Mutations in a minibinder against a Flammeovirga nucleotidyltransferase

Target, a nucleotidyltransferase from Flammeovirga (possibly a single domain of it): MDNFKELRWRERFQDLSKSFNKLEVALKRDHSDEIIRAGIIQFFEMTFELSWKTLKDYLESEGYEVKSPRATIQQAYQISVIKEGHQWIDALNKRNLMAHTYDEDLSLEAIHLIEKEYILLLRDLIKFFENEQ

Starting minibinder: SLEDPLYIVEMLLDFNPDFLRHLLLDDDDDYFYDDDDDDDDDDDDPDDDDDYDDPDDSAYLIKNYLYKLRYFSNEYKRLKAQQ

Predicted starting complex, target first:
């Protein structure tokens, strides 16, 4: 077991949790406001980035070798750290699209998916890490 | 009272350097691994073609994140001046 990776995933998990809480607060606000929508998307991108990087460090501390977000998600699914591999890949693709393209209709679609689907993926992963601490 | 966009922007601007490092971490310089990851006999990897090492996505995310901080800082000043 790699002690550096174990220390780093625990530290990153603290920041992941903080970012997730901010995302939850933002999702409760009125989505008709453009600044609130921009904030929701920003908190999602931050939380998603922290989630796969924490997951990568965790998996490497457990002896797995993963080098990319997609490989990280696939390995996590194979060992049952996450349950919804296809939804996680969809969230990865959506995060990448939002990072490269700004479009109001894309933003509204993304916020709907974050609220109804992706927040559940992130919450379940956070619960997994809480149990591993 | 009603929540407003100012509160969201305040949450976005409430960062510290350690948070940003964990978010954007490129730690090639933080450690020197001896690389004693003594691969337990996996020398015959058939081509687990790990070419998804795409630094452009990470660099773009960093640039995009910094640009968004500037945007939110300007919106904070605008909103504060109105209230």
């Amino acid at each position: 077991m790699d002690n550096f990776k174990e220390l780093r995933w625990r530290e990153r998990f603290q920041d992941l949790s903080k970012s997730f809480n901010k995302l939850e607060v933002a999702l409760k606000r009125d989505h008709s406001d453009e600044i609130i929508r921009a904030g929701i998307i920003q908190f999602f991108e931050m939380t998603f980035e922290l989630s796969w990087k924490t997951l990568k460090d965790y998996l490497e501390s457990e002896g797995y070798e993963v080098k990319s977000p997609r490989a990280t998600i696939q390995q996590a699914y194979q060992i049952s750290v996450i349950k919804e591999g296809h939804q996680w890949i969809d969230a990865l693709n959506k995060r990448n699209l939002m990072a490269h393209t700004y479009d109001e209709d894309l933003s509204l679609e993304a916020i709907h998916l974050i609220e109804k689907e992706y927040i559940l993926l992130l919450r379940d992963l956070i619960k997994f890490f809480e149990n591993e601490q | 009272s009603l929540e407003d966009p100012l509160y969201i922007v305040e949450m976005l601007l409430d960062f510290n350097p350690d948070f940003l490092r964990h978010l954007l971490l490129d730690d090639d310089d933080d450690y020197f691994y001896d690389d004693d990851d003594d691969d337990d006999d996996d020398d015959d990897d058939p081509d687990d073609d790990d070419d998804y090492d795409d630094p452009d996505d990470s660099a773009y995310l960093i640039k995009n994140y910094l640009y968004k901080l500037r945007y939110f800082s300007n919106e904070y000043k605008r909103l504060k001046a109105q209230q």

All structures and outcomes described here were predicted by computation, and none was measured in an experiment.

1. The first candidate carried leucine in place of the binder's Tyr60 and was level with the starting design in the prediction. The tyrosine had hydrogen-bonded to the backbone of target Ala99 and rested against His100. Leucine, lacking a hydroxyl, only packed against these residues, while the binder's Asn64 took up a bond to the Ala99 backbone. The starting design remained the running best.

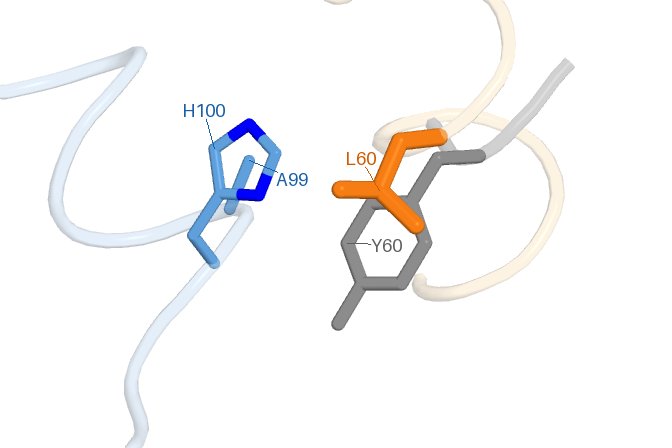
Leucine in place of Tyr60 beside target Ala99 and His100, with the old side chain gray, the new one orange and the target's residues blue. Only one of the repeated predictions is pictured each time, with dashes for its possible hydrogen bonds; a bond that most other predictions lack is treated as absent in the text.

2. With tyrosines in place of the binder's Phe15 and Phe72, the candidate was predicted to bind far worse. Phe15 had made no steady contact, whereas Phe72 had lain against target Ala38, Gly39 and Gln42. A ring lying so close to a helix may have little room for a hydroxyl, but the complex could not be modelled reliably, and either mutation could have been responsible.

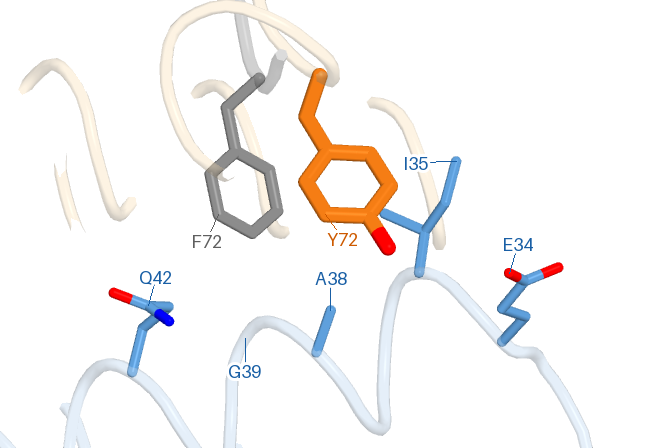
Tyrosine in place of Phe72, with target Ile35, Ala38, Gly39 and Gln42.

3. Aspartate in place of the binder's Glu3, together with phenylalanine in place of Tyr60, left predicted binding about the same. Neither acid at position 3 engaged the target steadily. Phenylalanine packed against target Ala99 and His100 without the tyrosine's hydrogen bond, again suggesting that the hydroxyl mattered little. Neither mutation was kept.

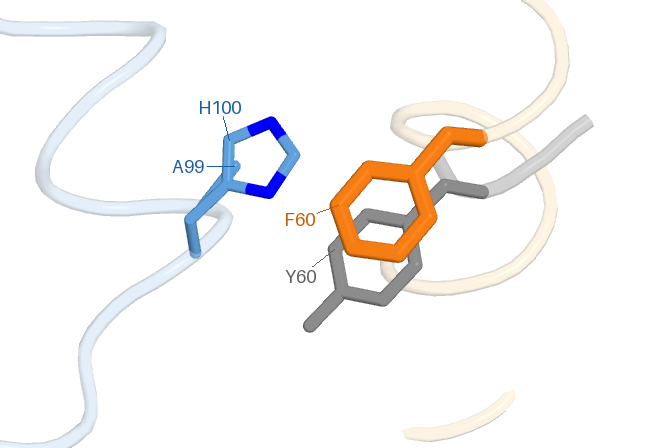
Phenylalanine in place of Tyr60, next to target Ala99 and His100.

4. Isoleucine in place of the binder's Phe19 came out behind in the prediction. The ring had spanned target Asp15, Ser19, Met46 and Leu50, but isoleucine reached only Asp15. Backbone hydrogen bonds from the binder's Met11 and Asp14 to target Lys22 also disappeared. The shorter, branched side chain probably could not cover the hydrophobic surface of Met46 and Leu50, and Phe19 stayed.

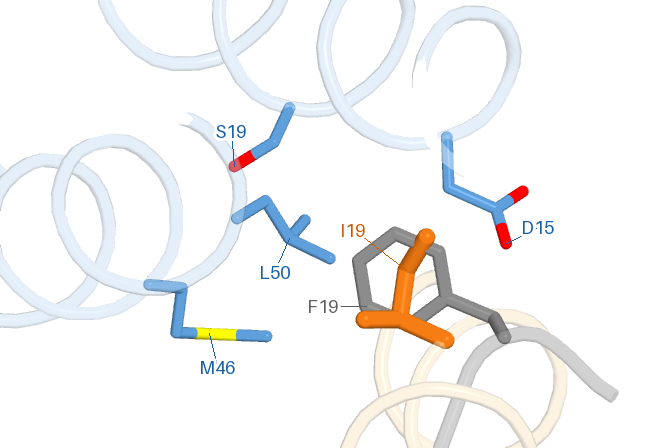
Isoleucine in place of Phe19, with target Asp15, Ser19, Met46 and Leu50.

5. This candidate combined valine in place of the binder's Asp50 with leucine in place of Tyr60, and the prediction hardly moved. Position 50, in the binder's second helix, had no steady target contact before or after. Leu60 behaved as it had alone, packing on target Ala99 and His100 while the binder's Asn64 bonded to the Ala99 backbone. The running best was unchanged.

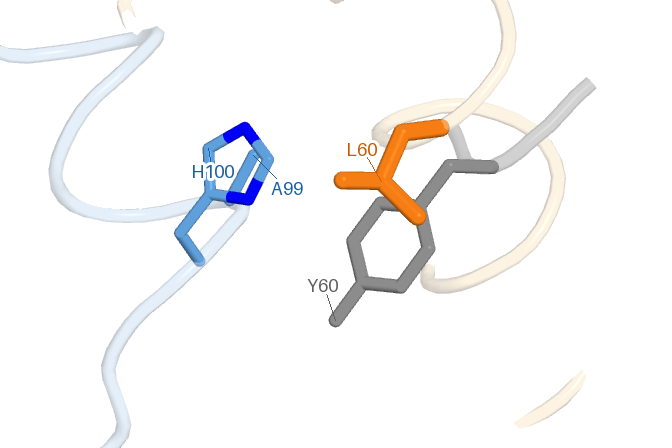
Leucine in place of Tyr60, shown against target Ala99 and His100.

6. Glutamine in place of Pro5, early in the binder's first helix, came out far ahead in the prediction. It preserved the proline's packing on target Asp33 and Ile35 and added a hydrogen bond to Asp33, which proline has no donor to make. Farther along, the binder's Phe15 settled against target Asp15, Ser19 and Lys22, while the backbone bonds to Lys22 were lost. The gain may therefore have reflected a reseated helix as well as the new bond. This candidate became the running best.

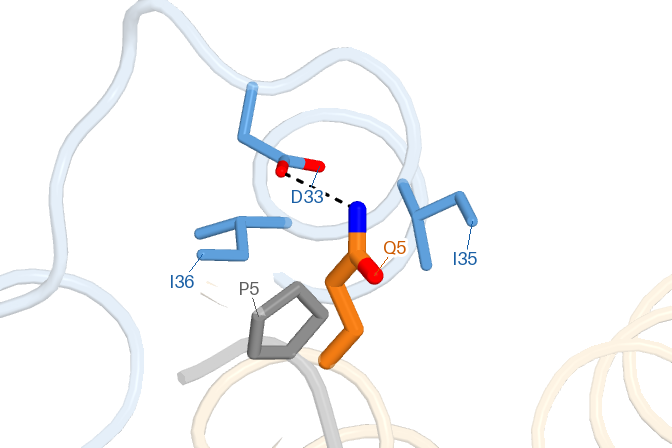
Glutamine in place of Pro5, near target Asp33, Ile35 and Ile36.

7. Next came tyrosine in place of the binder's Gln5 and lysine in place of its Asp29, a pair predicted to bind far worse than the new running best. Gln5 had bonded to target Asp33, and Asp29, in a loop, had formed salt bridges with target Arg8 and Lys56. Lysine could have turned that attraction into repulsion, and tyrosine may have fitted poorly at position 5. With no trustworthy binding pose, the cause remained uncertain.

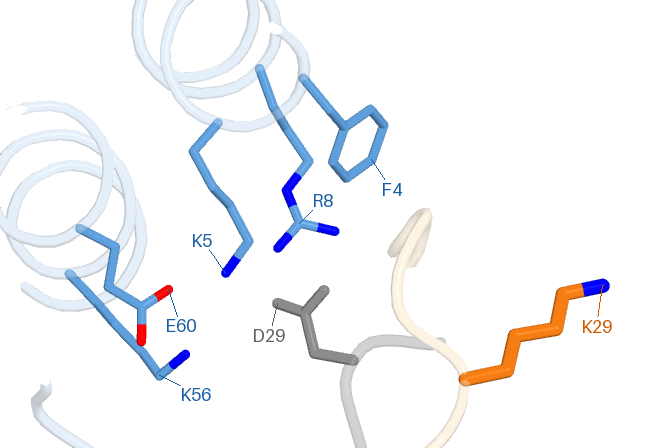
Lysine in place of Asp29, laid onto the earlier design's pose near target Arg8, Lys56 and Glu60.

8. Glutamate in place of the binder's Tyr31 made no appreciable difference to predicted binding. The tyrosine, a loop residue, had lacked a steady partner. Glutamate touched target Lys67 but formed no salt bridge despite the opposite charges, and the running best stood.

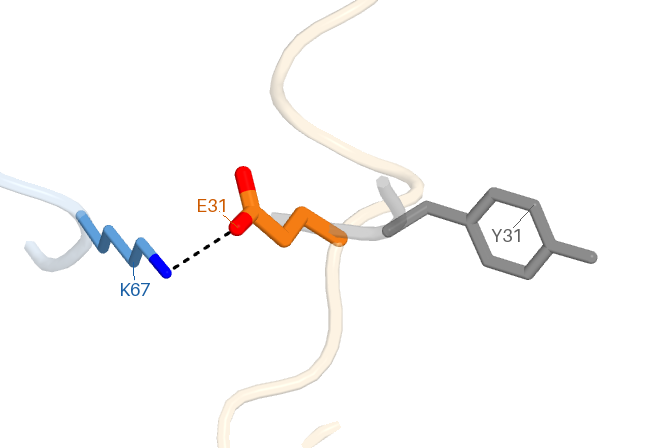
Glutamate in place of Tyr31 beside target Lys67, with the old binder laid onto the new pose.

9. A candidate with lysine in place of the binder's Leu23 and tyrosine in place of Asp26 fell far behind in the prediction. Leu23 had packed on target Glu49; lysine formed a salt bridge there but also approached the like-charged Lys53. Tyr26 gave up the aspartate's salt bridges to target Arg8 and Arg12 for packing and hydrogen bonds around Arg8 and Glu11. Both mutations plausibly matched this basic stretch of the target less well, though their effects could not be separated.

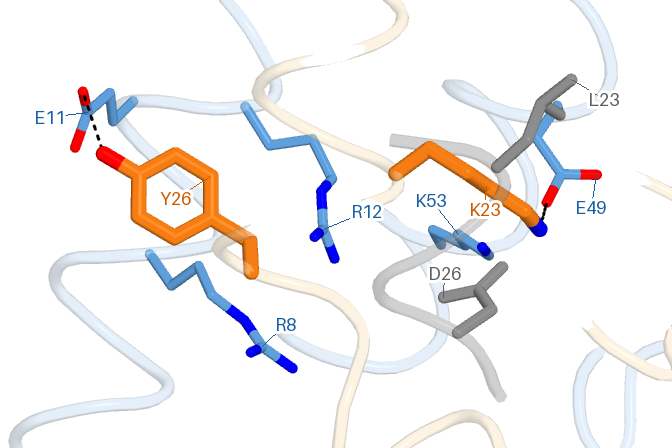
Tyrosine in place of Asp26 and lysine in place of Leu23, with target Arg8, Glu11, Arg12, Glu49 and Lys53 and the old binder laid onto the new pose.

10. Histidine in place of the binder's Phe19 was predicted to bind far worse. In the running best, the phenylalanine lay on target Met46, Glu49 and Leu50, whereas histidine held no steady contact. The binder's Phe15 also lost touch with target Asp15 and Leu50. Taken with the isoleucine result, this suggested that the site needed a side chain both large and nonpolar.

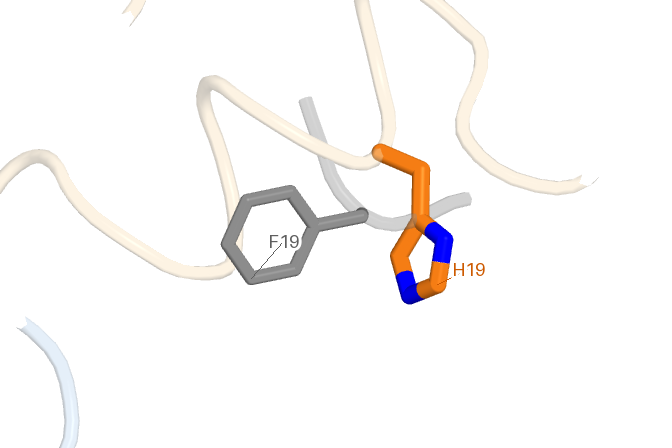
Histidine in place of Phe19, with the old binder laid onto the new pose and no target residue close enough to draw.

11. The prediction put valine in place of the binder's Phe15, paired with histidine in place of Leu61, behind the running best. Phe15 had stretched across target Asp15, Ser19, Lys22, Met46 and Leu50, and valine retained only Lys22 and Met46. His61 kept the leucine's contact with target Arg95 and added a hydrogen bond to Asn96. Lost packing at position 15 seemed the likelier cause, although neither mutation was tested alone.

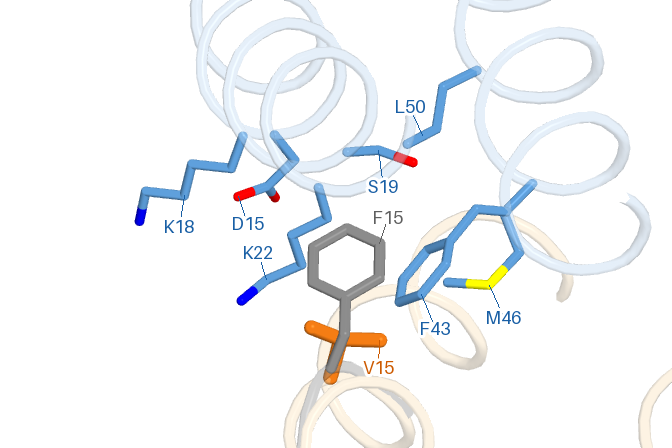
Valine in place of Phe15, among target Asp15, Ser19, Lys22, Met46 and Leu50.

12. Arginine in place of Lys68, in the binder's third helix, finished about even in the prediction. Both side chains packed on target Gln42 and formed a salt bridge with Glu45. Arginine also reached the backbone of target Met98 with a hydrogen bond, but this brought no evident advantage, and lysine was retained.

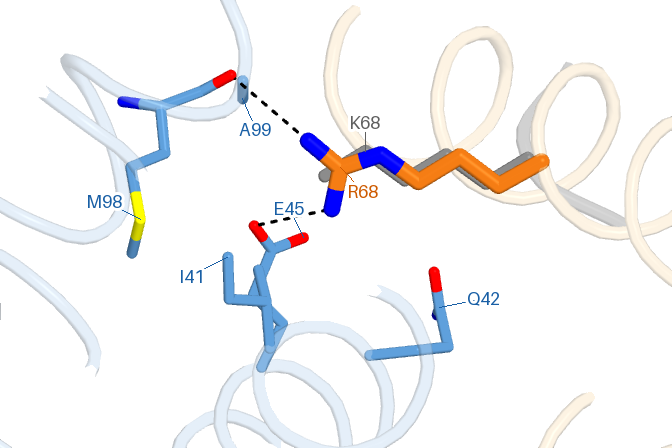
Arginine in place of Lys68, with target Gln42, Glu45 and Met98.

13. With proline in place of the binder's Asp49, predicted binding was essentially unchanged. Neither residue made steady contact with the target from this site in the second helix. Elsewhere, the binder's Asp29 lost both a salt bridge to target Lys56 and an unfavorable approach to target Asp57, changes that may have offset each other. The proline was not carried forward.

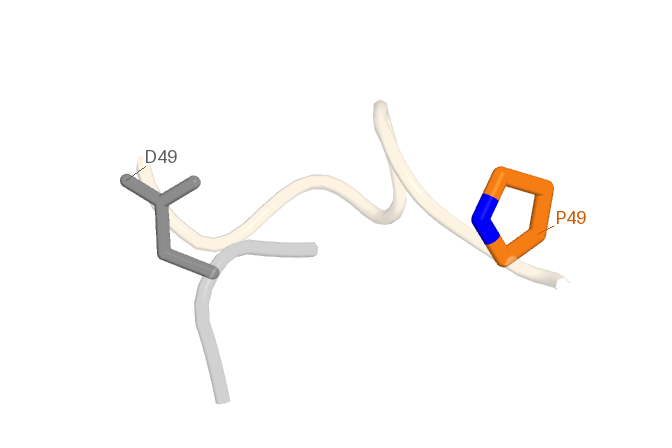
Proline in place of Asp49, with the old binder laid onto the new pose and no target residue near enough to show.

14. Leucine in place of the binder's Tyr65 and isoleucine in place of Arg78 together came out far behind in the prediction. Leu65 still packed on target Met46, as the tyrosine had, and gained a backbone hydrogen bond to Gln42. Arg78 had only grazed target Ile35, and isoleucine made no steady contact. These local changes did not explain so large a drop, though the binder's Phe15 also slipped off target Asp15 and Leu50.

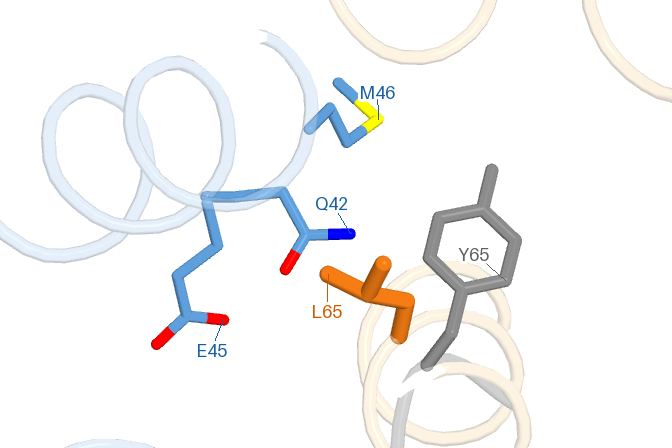
Leucine in place of Tyr65, beside target Gln42, Glu45 and Met46.

15. Glutamate in place of the binder's Tyr31, now with tyrosine in place of Asn64, was predicted to bind better. Position 31 had no steady contact in either design. Asn64 had merely touched target Ala99, while the longer tyrosine kept that contact and also packed against and hydrogen-bonded to Glu45. The binder's Tyr65 gained contact with target Glu45 too, and Phe15 with target Phe43. Since Glu31 alone had been neutral, Tyr64 probably supplied the improvement. Both mutations joined Gln5 in the running best.

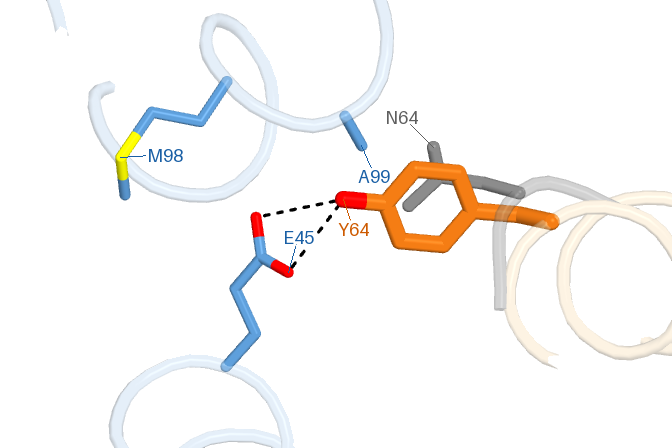
Tyrosine in place of Asn64, with target Glu45, Met98 and Ala99.

16. A candidate bearing tyrosine in place of the binder's Met11 and arginine in place of Leu61 was predicted to bind worse. The flexible methionine had fitted against target Lys22, Val25 and Phe43; tyrosine lost Val25, and the binder's Phe15 came off Phe43. Where Leu61 had just brushed target Glu49, arginine formed a salt bridge, but it also lay against the positive Arg95. Either poorer packing or charge repulsion could have accounted for the result, and the pair was dropped.

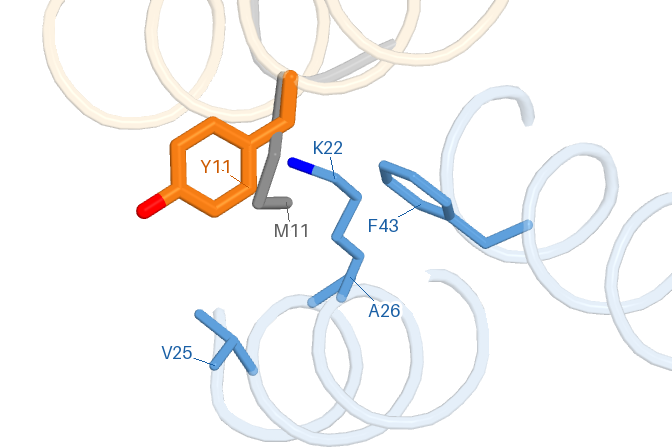
Tyrosine in place of Met11, near target Lys22, Val25, Ala26 and Phe43.

17. Lysine in place of the binder's Leu12, with isoleucine in place of Phe19, left the candidate far behind in the prediction. Leu12 had packed on target Gln42 and Phe43, and Phe19 on Met46, Glu49 and Leu50. No dependable pose emerged for the variant. Isoleucine had already been unfavorable on the starting design, and a charge against target Phe43 may have added to the loss.

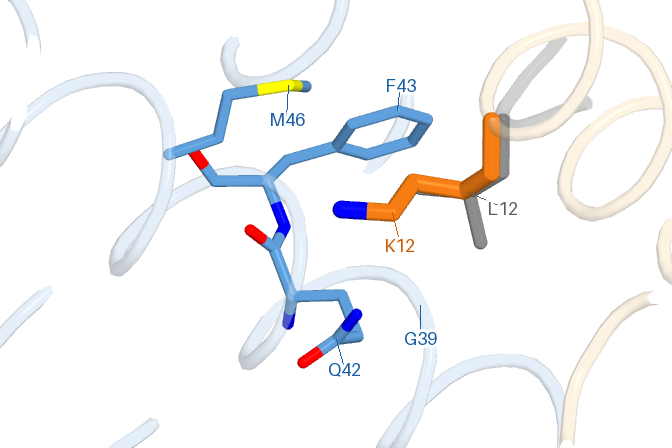
Lysine in place of Leu12, with target Gly39, Gln42, Phe43 and Met46.

The best design overall was candidate 15, which carried glutamine in place of Pro5, glutamate in place of Tyr31 and tyrosine in place of Asn64. It was predicted to bind far better than the starting design, and its interface was modelled with confidence.

Final minibinder: SLEDQLYIVEMLLDFNPDFLRHLLLDDDDDEFYDDDDDDDDDDDDPDDDDDYDDPDDSAYLIKYYLYKLRYFSNEYKRLKAQQ

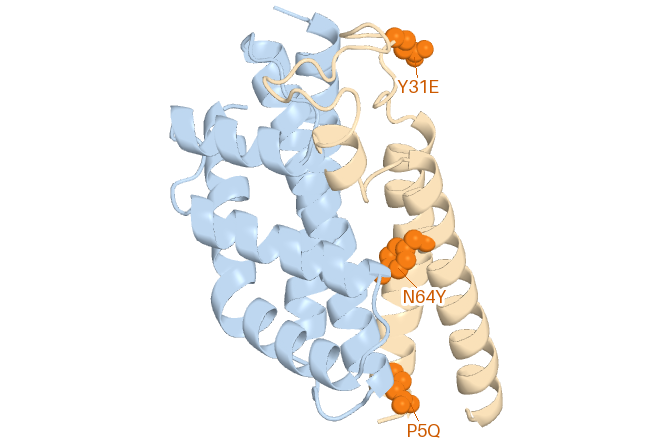
The whole final complex, with the target pale blue, the binder pale orange and the side chains that differ from the start as orange spheres.

For this target, the predictions favor a hydrophobic face on the binder's first helix. Ile8, Met11, Leu12, Phe15 and Phe19 covered a strip of the target running from Val25 and Ala26 through Phe43 to Met46 and Leu50. The evidence was clearest at position 19, where phenylalanine outperformed both isoleucine and histidine. Smaller, more polar or bulkier replacements at positions 11, 12 and 15 also fared worse, though always alongside another mutation.

Around that core, the predictions favor well-placed polar partners: glutamine at binder position 5 for target Asp33, probably tyrosine at 64 for target Glu45, and acidic residues such as Asp26 and Asp27 facing target Arg8, Arg12 and Lys53. In the binder's third helix, Tyr65 and Phe72 packed around target Gln42 and appear worth keeping. Position 60 accepted leucine or phenylalanine, position 68 accepted arginine, and the mutations at 3, 31, 49 and 50 seemed to matter little. The predictions argue against shrinking the central rings, burying charge in the hydrophobic strip, or setting positive side chains beside the target's arginines and lysines, even where a new salt bridge comes with them.